# Fitting a helical minibinder to a protein adenylyltransferase

Aromatic and aliphatic side chains on a protein surface pose a problem of fit: a binder must cover them closely enough to displace water while accommodating the polar groups around them. The site studied here, on a protein adenylyltransferase from Methanocorpusculaceae, combined greasy helical surfaces with a strand and several acidic residues.

Target sequence, possibly one domain of the protein: MSIRQTVLETLEHEYPYLQERFGLVQLRLFGSVSRGEDSEESDIDLLYIFKPEYETYQNLFALHEYLTELFGRKVDLVSEEWSGERFLSVVLQDAVTCSAGGMA

Starting minibinder, 90 residues: MDFRFFRRLRRKFGGLSEEEIERLVEKHIPFFKRIMRNLAERGSDEKNARKFIRLFIRHFEEEFGLDDDEVEELEEYLEEIIEEIFRRRR

In silico complex, binder last:
Amino acid sequence: MSIRQTVLETLEHEYPYLQERFGLVQLRLFGSVSRGEDSEESDIDLLYIFKPEYETYQNLFALHEYLTELFGRKVDLVSEEWSGERFLSVVLQDAVTCSAGGMA
Amino acid sequence: MDFRFFRRLRRKFGGLSEEEIERLVEKHIPFFKRIMRNLAERGSDEKNARKFIRLFIRHFEEEFGLDDDEVEELEEYLEEIIEEIFRRRR
């Protein structure tokens, strides 16, 4: 059974806090969870963009620890700005972008 | 192997407690490796791996009060990690 809806609802609820605490410009769900094709072993894959002043090792590590605890499973954080164009063209087809008013 | 490297830093320079070594080996190094694997697998330019090394070094230099020699040793250790990861994924 897919966790897609649960993940989306959790992200929608948490995004205002995530944005303020971690300085997120963007956060998107992608990968098998975003497509509803996840298994019990699947990671939660997220693309991120930080405000420039939040681009630190400590901030990325803290975000990872928070989300891993929040979801109780492995989270993969991927820099959108540092990703290859071919990779992004594929994953953005199914990605869901966070906002405080809902997921898109 | 990771424990040997960080325990050597502790003995040589006195900058790391056993708790700090344990946190580095069990939390931070695996996280660093995951980030590097992600960059390699997703077609990122290798220059981004070096930018991340600098972010990692800056953080731990500040946290542990590392001197220039300790920073150089940590940098060499991290560069060995990315050489293995990027070699394997090309």

The binder met the target mainly through its second and third helices. All structures were computed, and the effect of each swap was inferred from the predicted interface rather than measured. Each design was made from, and compared with, the best one so far, called the reference. Swaps always refer to binder residues.

## The aromatic patch and its neighbors

The first design combined F31L, F52K and L55V. Binder F31 had rested against target Y57, L60, F61 and H64, binder F52 against target Y57, L60 and W82, and binder L55 had grazed target E55, Y57 and W82. Compared with the reference, these swaps produced far looser predicted binding. The binder could not be placed reliably. A lost ring or a charge among greasy residues could have been responsible.

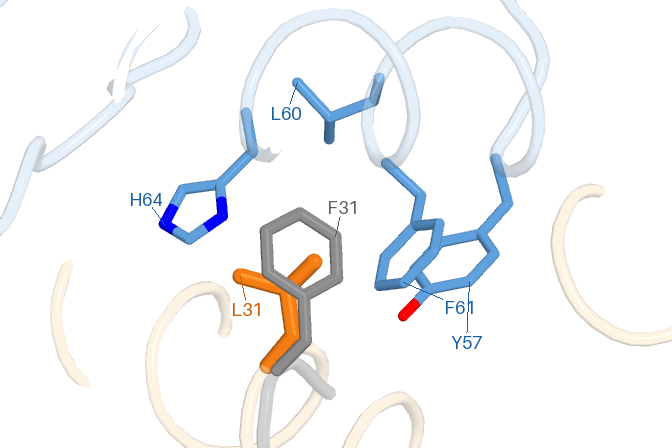
F31L beside target Y57, L60, F61 and H64, with the old side chain gray, the new one orange and target residues blue. Here and below, any dashes link polar atoms that lie close in one sampled model; the description keeps to bonds found in a majority of the models.

F31Y, L55M and F56H came next, altering the same ring at binder position 31, the glancing leucine, and a phenylalanine that lay against target Y57. Predicted affinity fell sharply, and no dependable complex emerged. Both ring swaps added polar atoms, which may have been costly to bury.

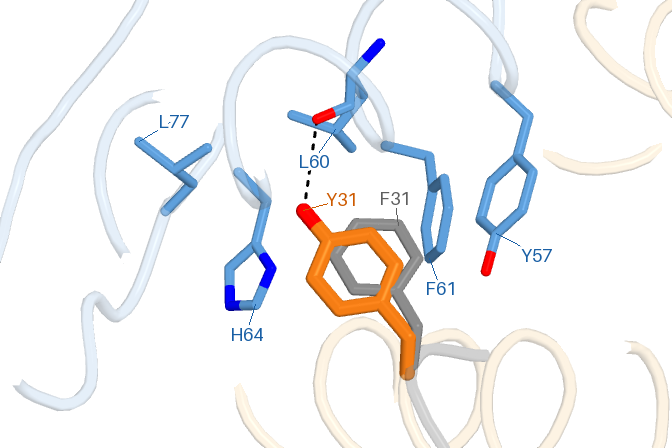
F31Y among target Y57, L60, F61, H64 and L77.

I35L, L39A and L55V changed aliphatic residues: binder I35 had touched target L60, binder L39 had touched target W82, and binder L55 made only light contact. With these swaps, the binder was expected to bind far worse. Its position became uncertain, perhaps because shorter or differently branched side chains left gaps.

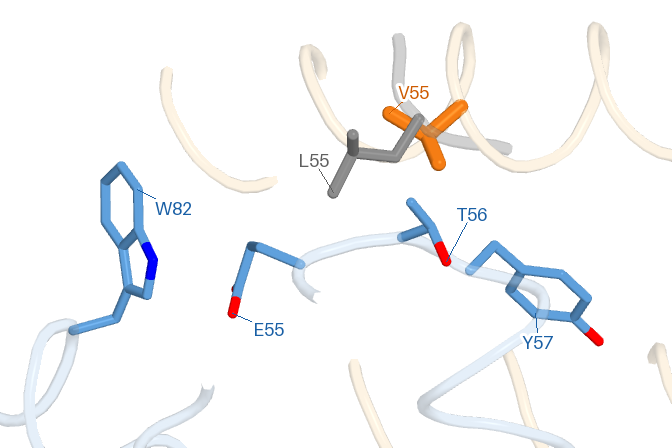
L55V near target E55, T56, Y57 and W82.

Another design carried R42P, N48G and F56Y. Binder R42 had lain against target V78 and F87, with a backbone hydrogen bond to target G84; binder N48 and F56 had met target W82 and Y57, respectively. Following these swaps, the target was predicted to be bound far more weakly than by the reference. The proline only brushed target F87 and the glycine target W82, while the tyrosine stayed on target Y57. Binder F52 lost target W82, although binder N38 and H59 gained hydrogen bonds to target L77 and Q58. Proline and glycine may both have unsettled their helices.

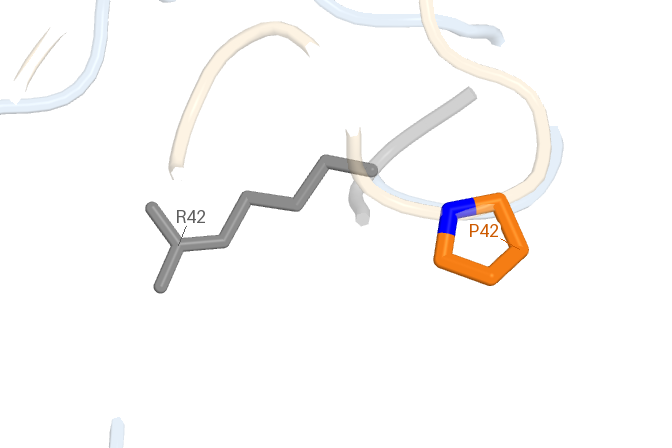
R42P, with the old binder laid onto the new pose.

F31D, F52V and F60R replaced binder rings that all touched target Y57. Relative to the reference, they gave much looser modelled binding, with no trustworthy arrangement of the chains. Putting charges where hydrocarbon had covered the target probably contributed.

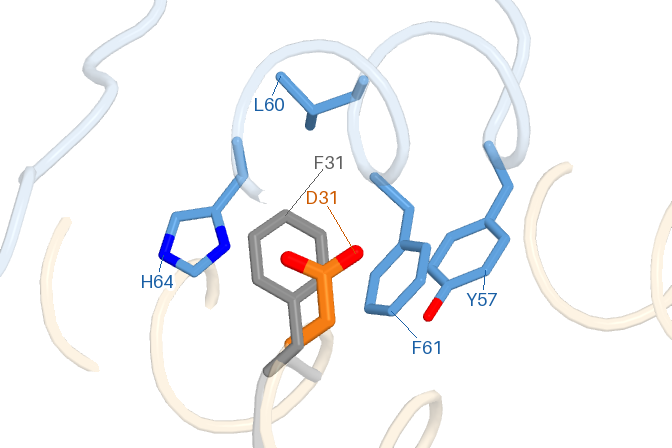
F31D laid onto the earlier pose, beside target Y57, L60, F61 and H64.

F31S, R42M and F52Y changed the rings that shared target Y57 and L60, along with the arginine beside target V78 and F87. Computed affinity dropped steeply. Without a reliable complex, the loss could not be traced to particular contacts.

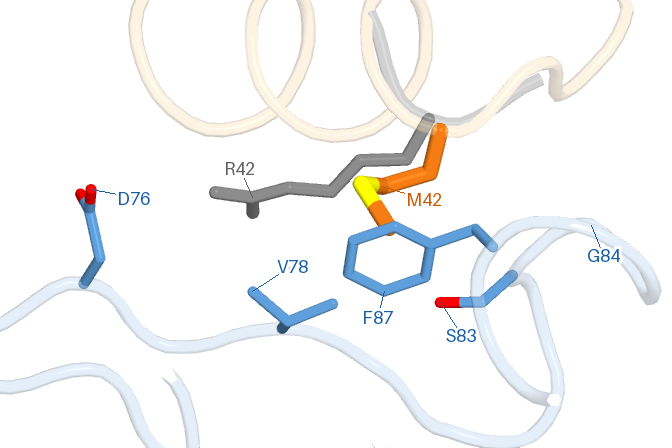
R42M laid onto the earlier pose, near target D76, V78, S83, G84 and F87.

F31I was then made alone, at the ring spanning target Y57, L60, F61 and H64. With this swap, the binder was predicted to bind far worse, and it had no well-defined placement. Isoleucine is strongly hydrophobic, so greasiness was apparently insufficient; the patch seemed to need the reach and flat face of phenylalanine.

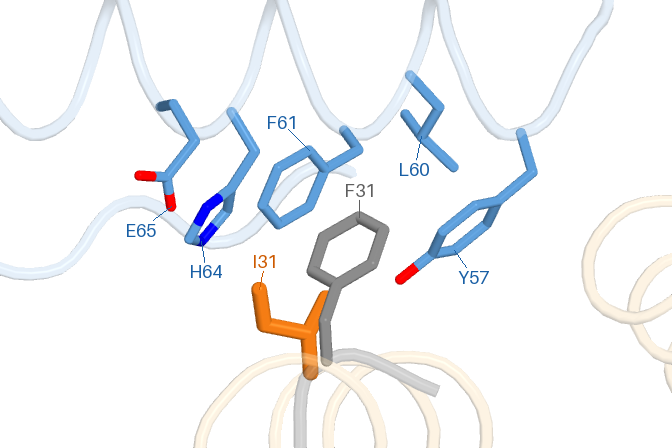
F31I facing target Y57, L60, F61, H64 and E65.

F31Q, L39K and L55Y altered that ring, the leucine on target W82 and the leucine skimming target E55, Y57 and W82. After these swaps, the target was expected to be held much less well than by the reference, still the starting binder. No credible binding geometry remained, plausibly because polar groups had replaced nonpolar contacts.

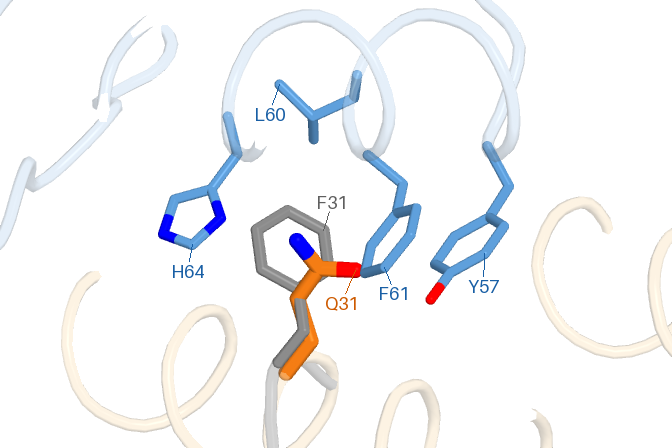
F31Q laid onto the earlier pose, against target Y57, L60, F61 and H64.

## The end of helix 2 and the target strand

R42A shortened the side chain that had lain on target V78 and F87. Compared with the reference, it produced tighter predicted binding, and this design became the reference. The alanine touched target S83 and F87 and kept the backbone hydrogen bond to target G84. Binder N38 also gained contact with target D76 and a hydrogen bond to the backbone of target L77. A small, helix-friendly residue probably let this end of the helix settle better, without the backbone constraints of proline.

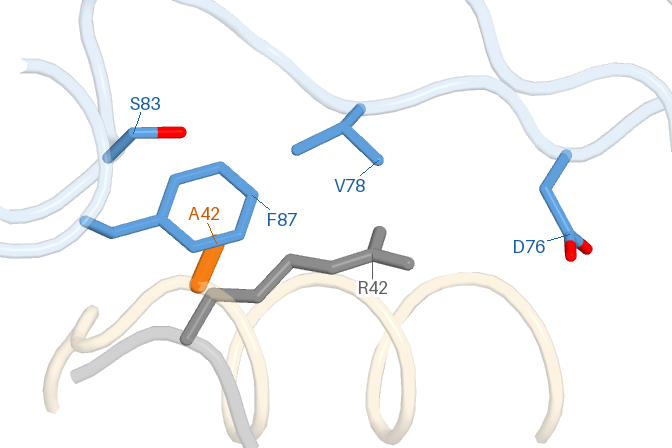
R42A beside target D76, V78, S83 and F87.

N38L replaced that asparagine, which touched target D76 and V78 and bonded to target L77. Predicted affinity stayed about level, and the swap was not kept. Leucine preserved the packing without the hydrogen bond, and binder R34 lost contact with target K74. Added nonpolar surface may have offset the missing bond.

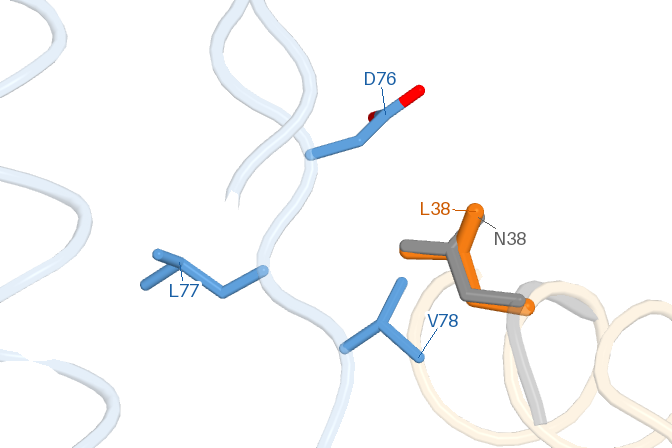
N38L alongside target D76, L77 and V78.

F31M, L39W and E41R changed the ring over target Y57, L60, F61 and H64, the leucine on target W82, and a glutamate just reaching target F87. With them, the binder was expected to bind worse. Methionine retained the ring's partners except target L60, tryptophan spread over target V78, S79 and W82, and arginine remained marginal. Binder N38 lost target L77 and V78, and binder A42 lost target S83, suggesting that the tryptophan may have crowded its neighbors.

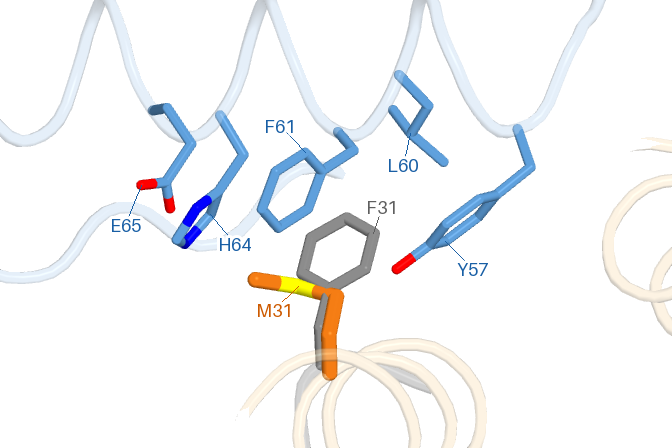
F31M near target Y57, L60, F61, H64 and E65.

## Around target Y57 and W82

K27M, F52L and F56H were made together. Binder K27 had touched target F61, binder F52 had bridged target Y57, L60 and W82, and binder F56 had met target Y57. Following these swaps, the target was predicted to be bound far worse than by the reference. Methionine and histidine kept their predecessors' partners, but leucine reached only target W82, and binder R34 lost target K74. The broken bridge was a plausible cause, though not an isolated one.

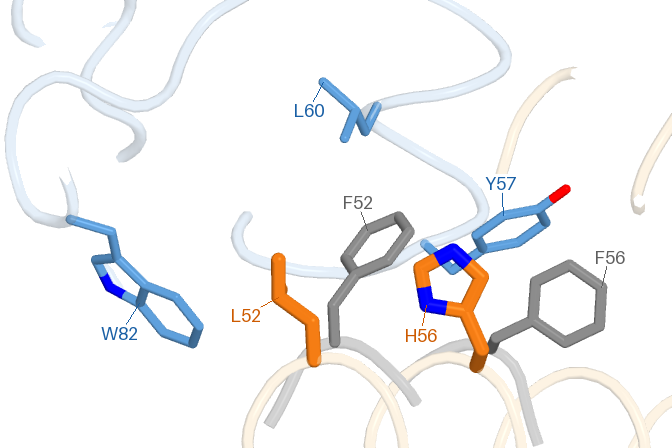
F52L and F56H with target Y57, L60 and W82.

K51E reversed the charge of a side chain lying on target W82. Against the reference, it gave roughly equivalent modelled binding and was set aside. Glutamate touched the same tryptophan, so this contact seemed largely indifferent to the sign of the charge.

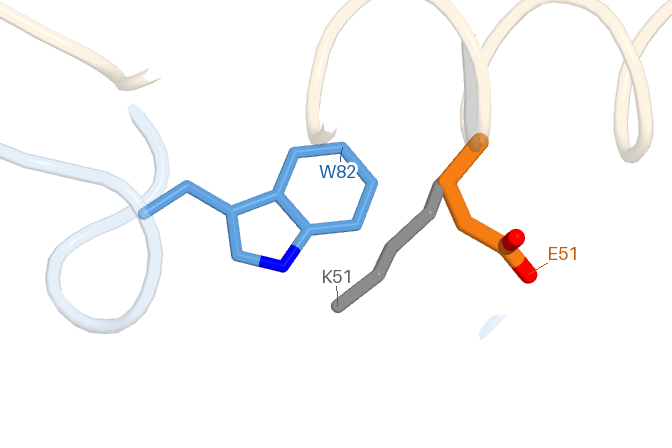
K51E next to target W82.

The next design combined H28I, F31V and R34L. Binder H28 had hydrogen-bonded to target Y57 and, like binder F31, touched target Y57 and F61. Binder R34 had formed salt bridges with target D43 and D76 while lying against the like-charged target K74. Computed affinity went far down. Isoleucine kept the packing but bonded to target Y57 through its backbone, valine reached only target F61 and H64, and leucine traded the salt bridges for target H64. Binder F52 and F60 lost target Y57, while binder F32 gained it. Disturbed packing and lost charge pairing could both have mattered.

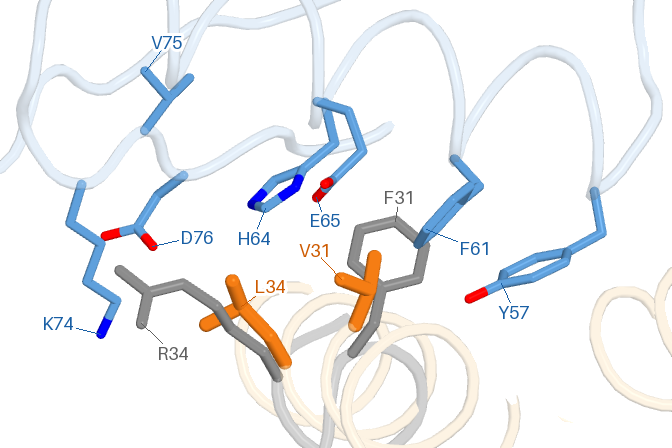
F31V and R34L with target Y57, F61, H64, K74 and D76.

F5L, N38L and F56T followed. Binder F5, in helix 1, had no consistent target contact; binder N38 lay along the target strand, and binder F56 on target Y57. With these swaps, the binder was predicted to bind better, and all three entered the reference. Binder L38 touched target D76 and V78, binder T56 still met target Y57, and binder L5 had no steady partner. These contacts did not explain the gain. Since N38L alone had been about neutral, it presumably came from F5L, F56T or some combination of the swaps.

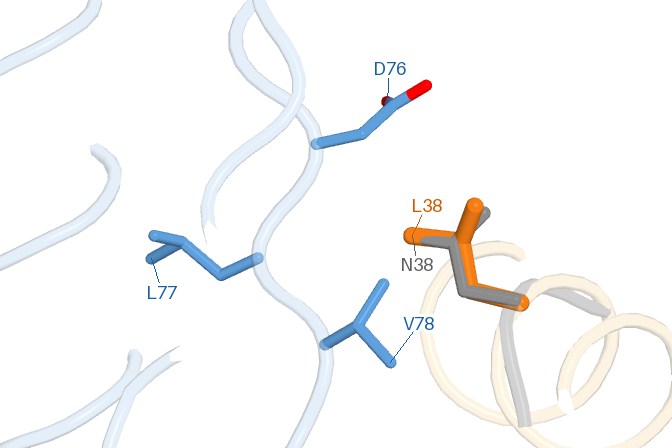
N38L against target D76, L77 and V78.

H28F, I35F and T56W enlarged the histidine on target Y57 and F61, the isoleucine on target L60 and the threonine on target Y57. Afterward, the target was expected to be bound far less tightly than by the reference. Binder F28 lacked the hydrogen bond and the contact with target F61. Binder F35 added target Y48 and binder W56 added target L60, but binder F52 lost target Y57 and L60, and binder L38 lost target V78. The extra bulk may have displaced existing packing.

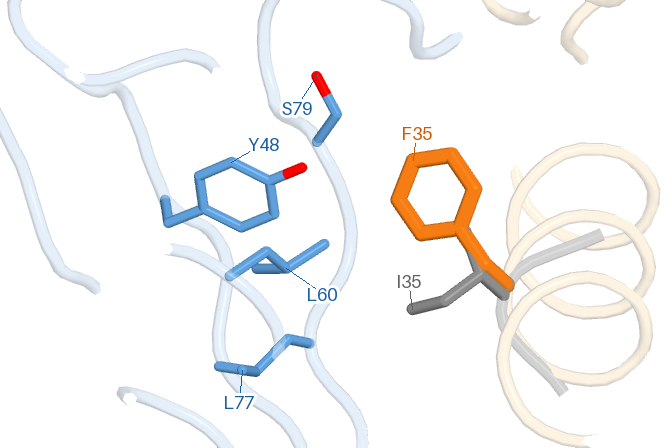
I35F among target Y48, L60, L77 and S79.

## Along the face of helix 2

E26N, I35T and L39M changed a residue with no steady partner and those touching target L60 and W82, respectively. Compared with the reference, they produced about the same predicted binding and were not retained. Asparagine still had no steady partner, threonine only grazed target L60, and methionine stayed on target W82. Moderate changes here seemed tolerable, at least together.

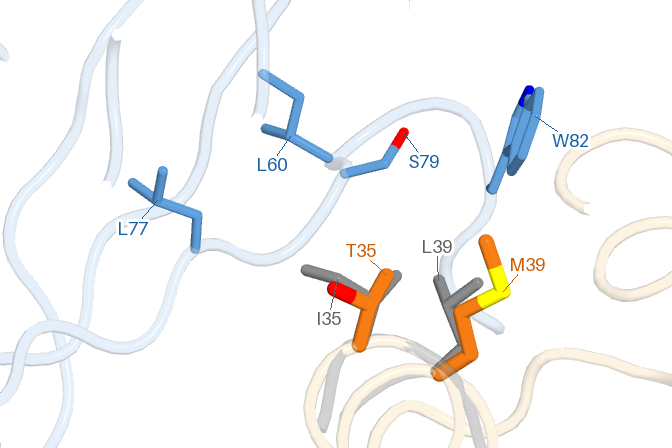
L39M and I35T near target L60, L77, S79 and W82.

F31E, N48E and L55M replaced the ring over target Y57, L60, F61 and H64, the asparagine on target W82 and the lightly engaged leucine. Predicted affinity fell greatly, and the complex could not be modelled with confidence. A carboxylate at binder position 31 was a likely contributor, given that even isoleucine had been poorly tolerated.

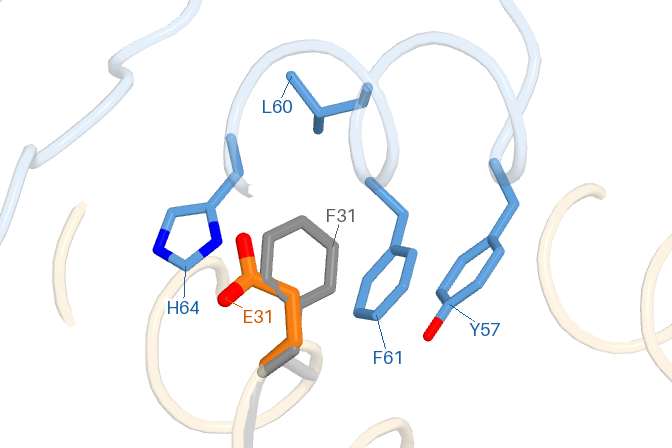
F31E laid onto the earlier pose, beside target Y57, L60, F61 and H64.

K27T removed a lysine that, in this reference, formed a salt bridge with target E65. With this swap, the binder was expected to bind about equally well, and the reference stood. Threonine touched target F61 instead. Either that contact compensated or the salt bridge had contributed little.

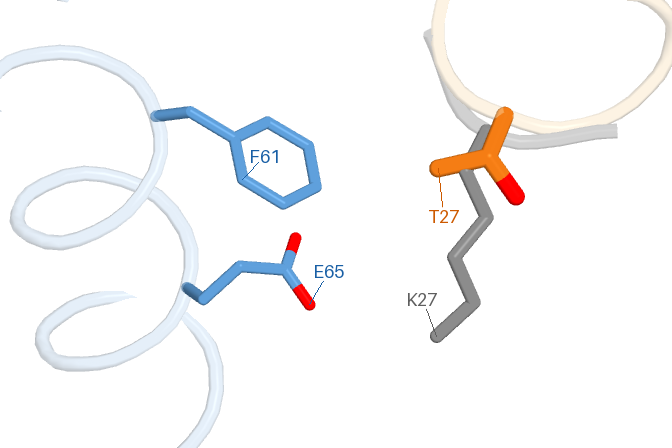
K27T beside target F61 and E65.

## The interface as a whole

The best design carried F5L, N38L, R42A and F56T. Its interface was modelled with confidence, and it was predicted to bind better than the starting binder.

Final sequence: MDFRLFRRLRRKFGGLSEEEIERLVEKHIPFFKRIMRLLAEAGSDEKNARKFIRLTIRHFEEEFGLDDDEVEELEEYLEEIIEEIFRRRR

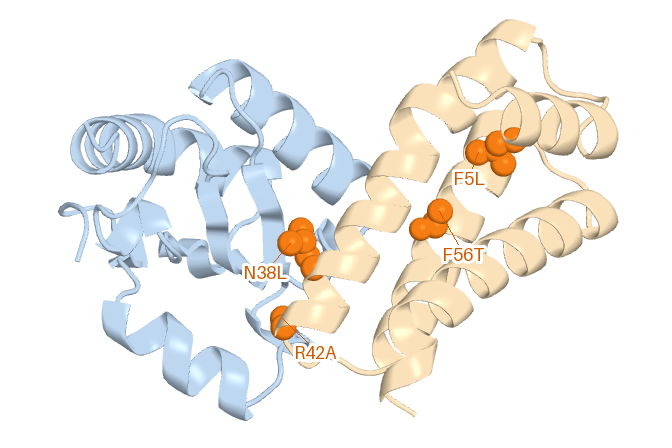
The final complex, with the target pale blue, the binder pale orange and the side chains changed by F5L, N38L, R42A and F56T as orange spheres.

The predictions favored phenylalanine at binder position 31, covering target Y57, L60, F61 and H64; every design that replaced it fared worse. They also favored keeping binder F52 across target Y57, L60 and W82, binder H28 and F60 on target Y57, and binder R34 paired with target D43 and D76, although these were changed only alongside other residues.

At binder position 42, beside target S83, G84 and F87, alanine was preferred to arginine. Binder position 38 accepted asparagine or leucine, and threonine at 56 was part of an improved combination. Binder positions 27 and 51 did not need their positive charges, while 35 and 39 tolerated a pair of medium-sized, uncharged replacements. The predictions disfavored designs that put charges into the greasy patch, added bulky rings at binder positions 35, 39 or 56, or brought proline and glycine into the contacting helices.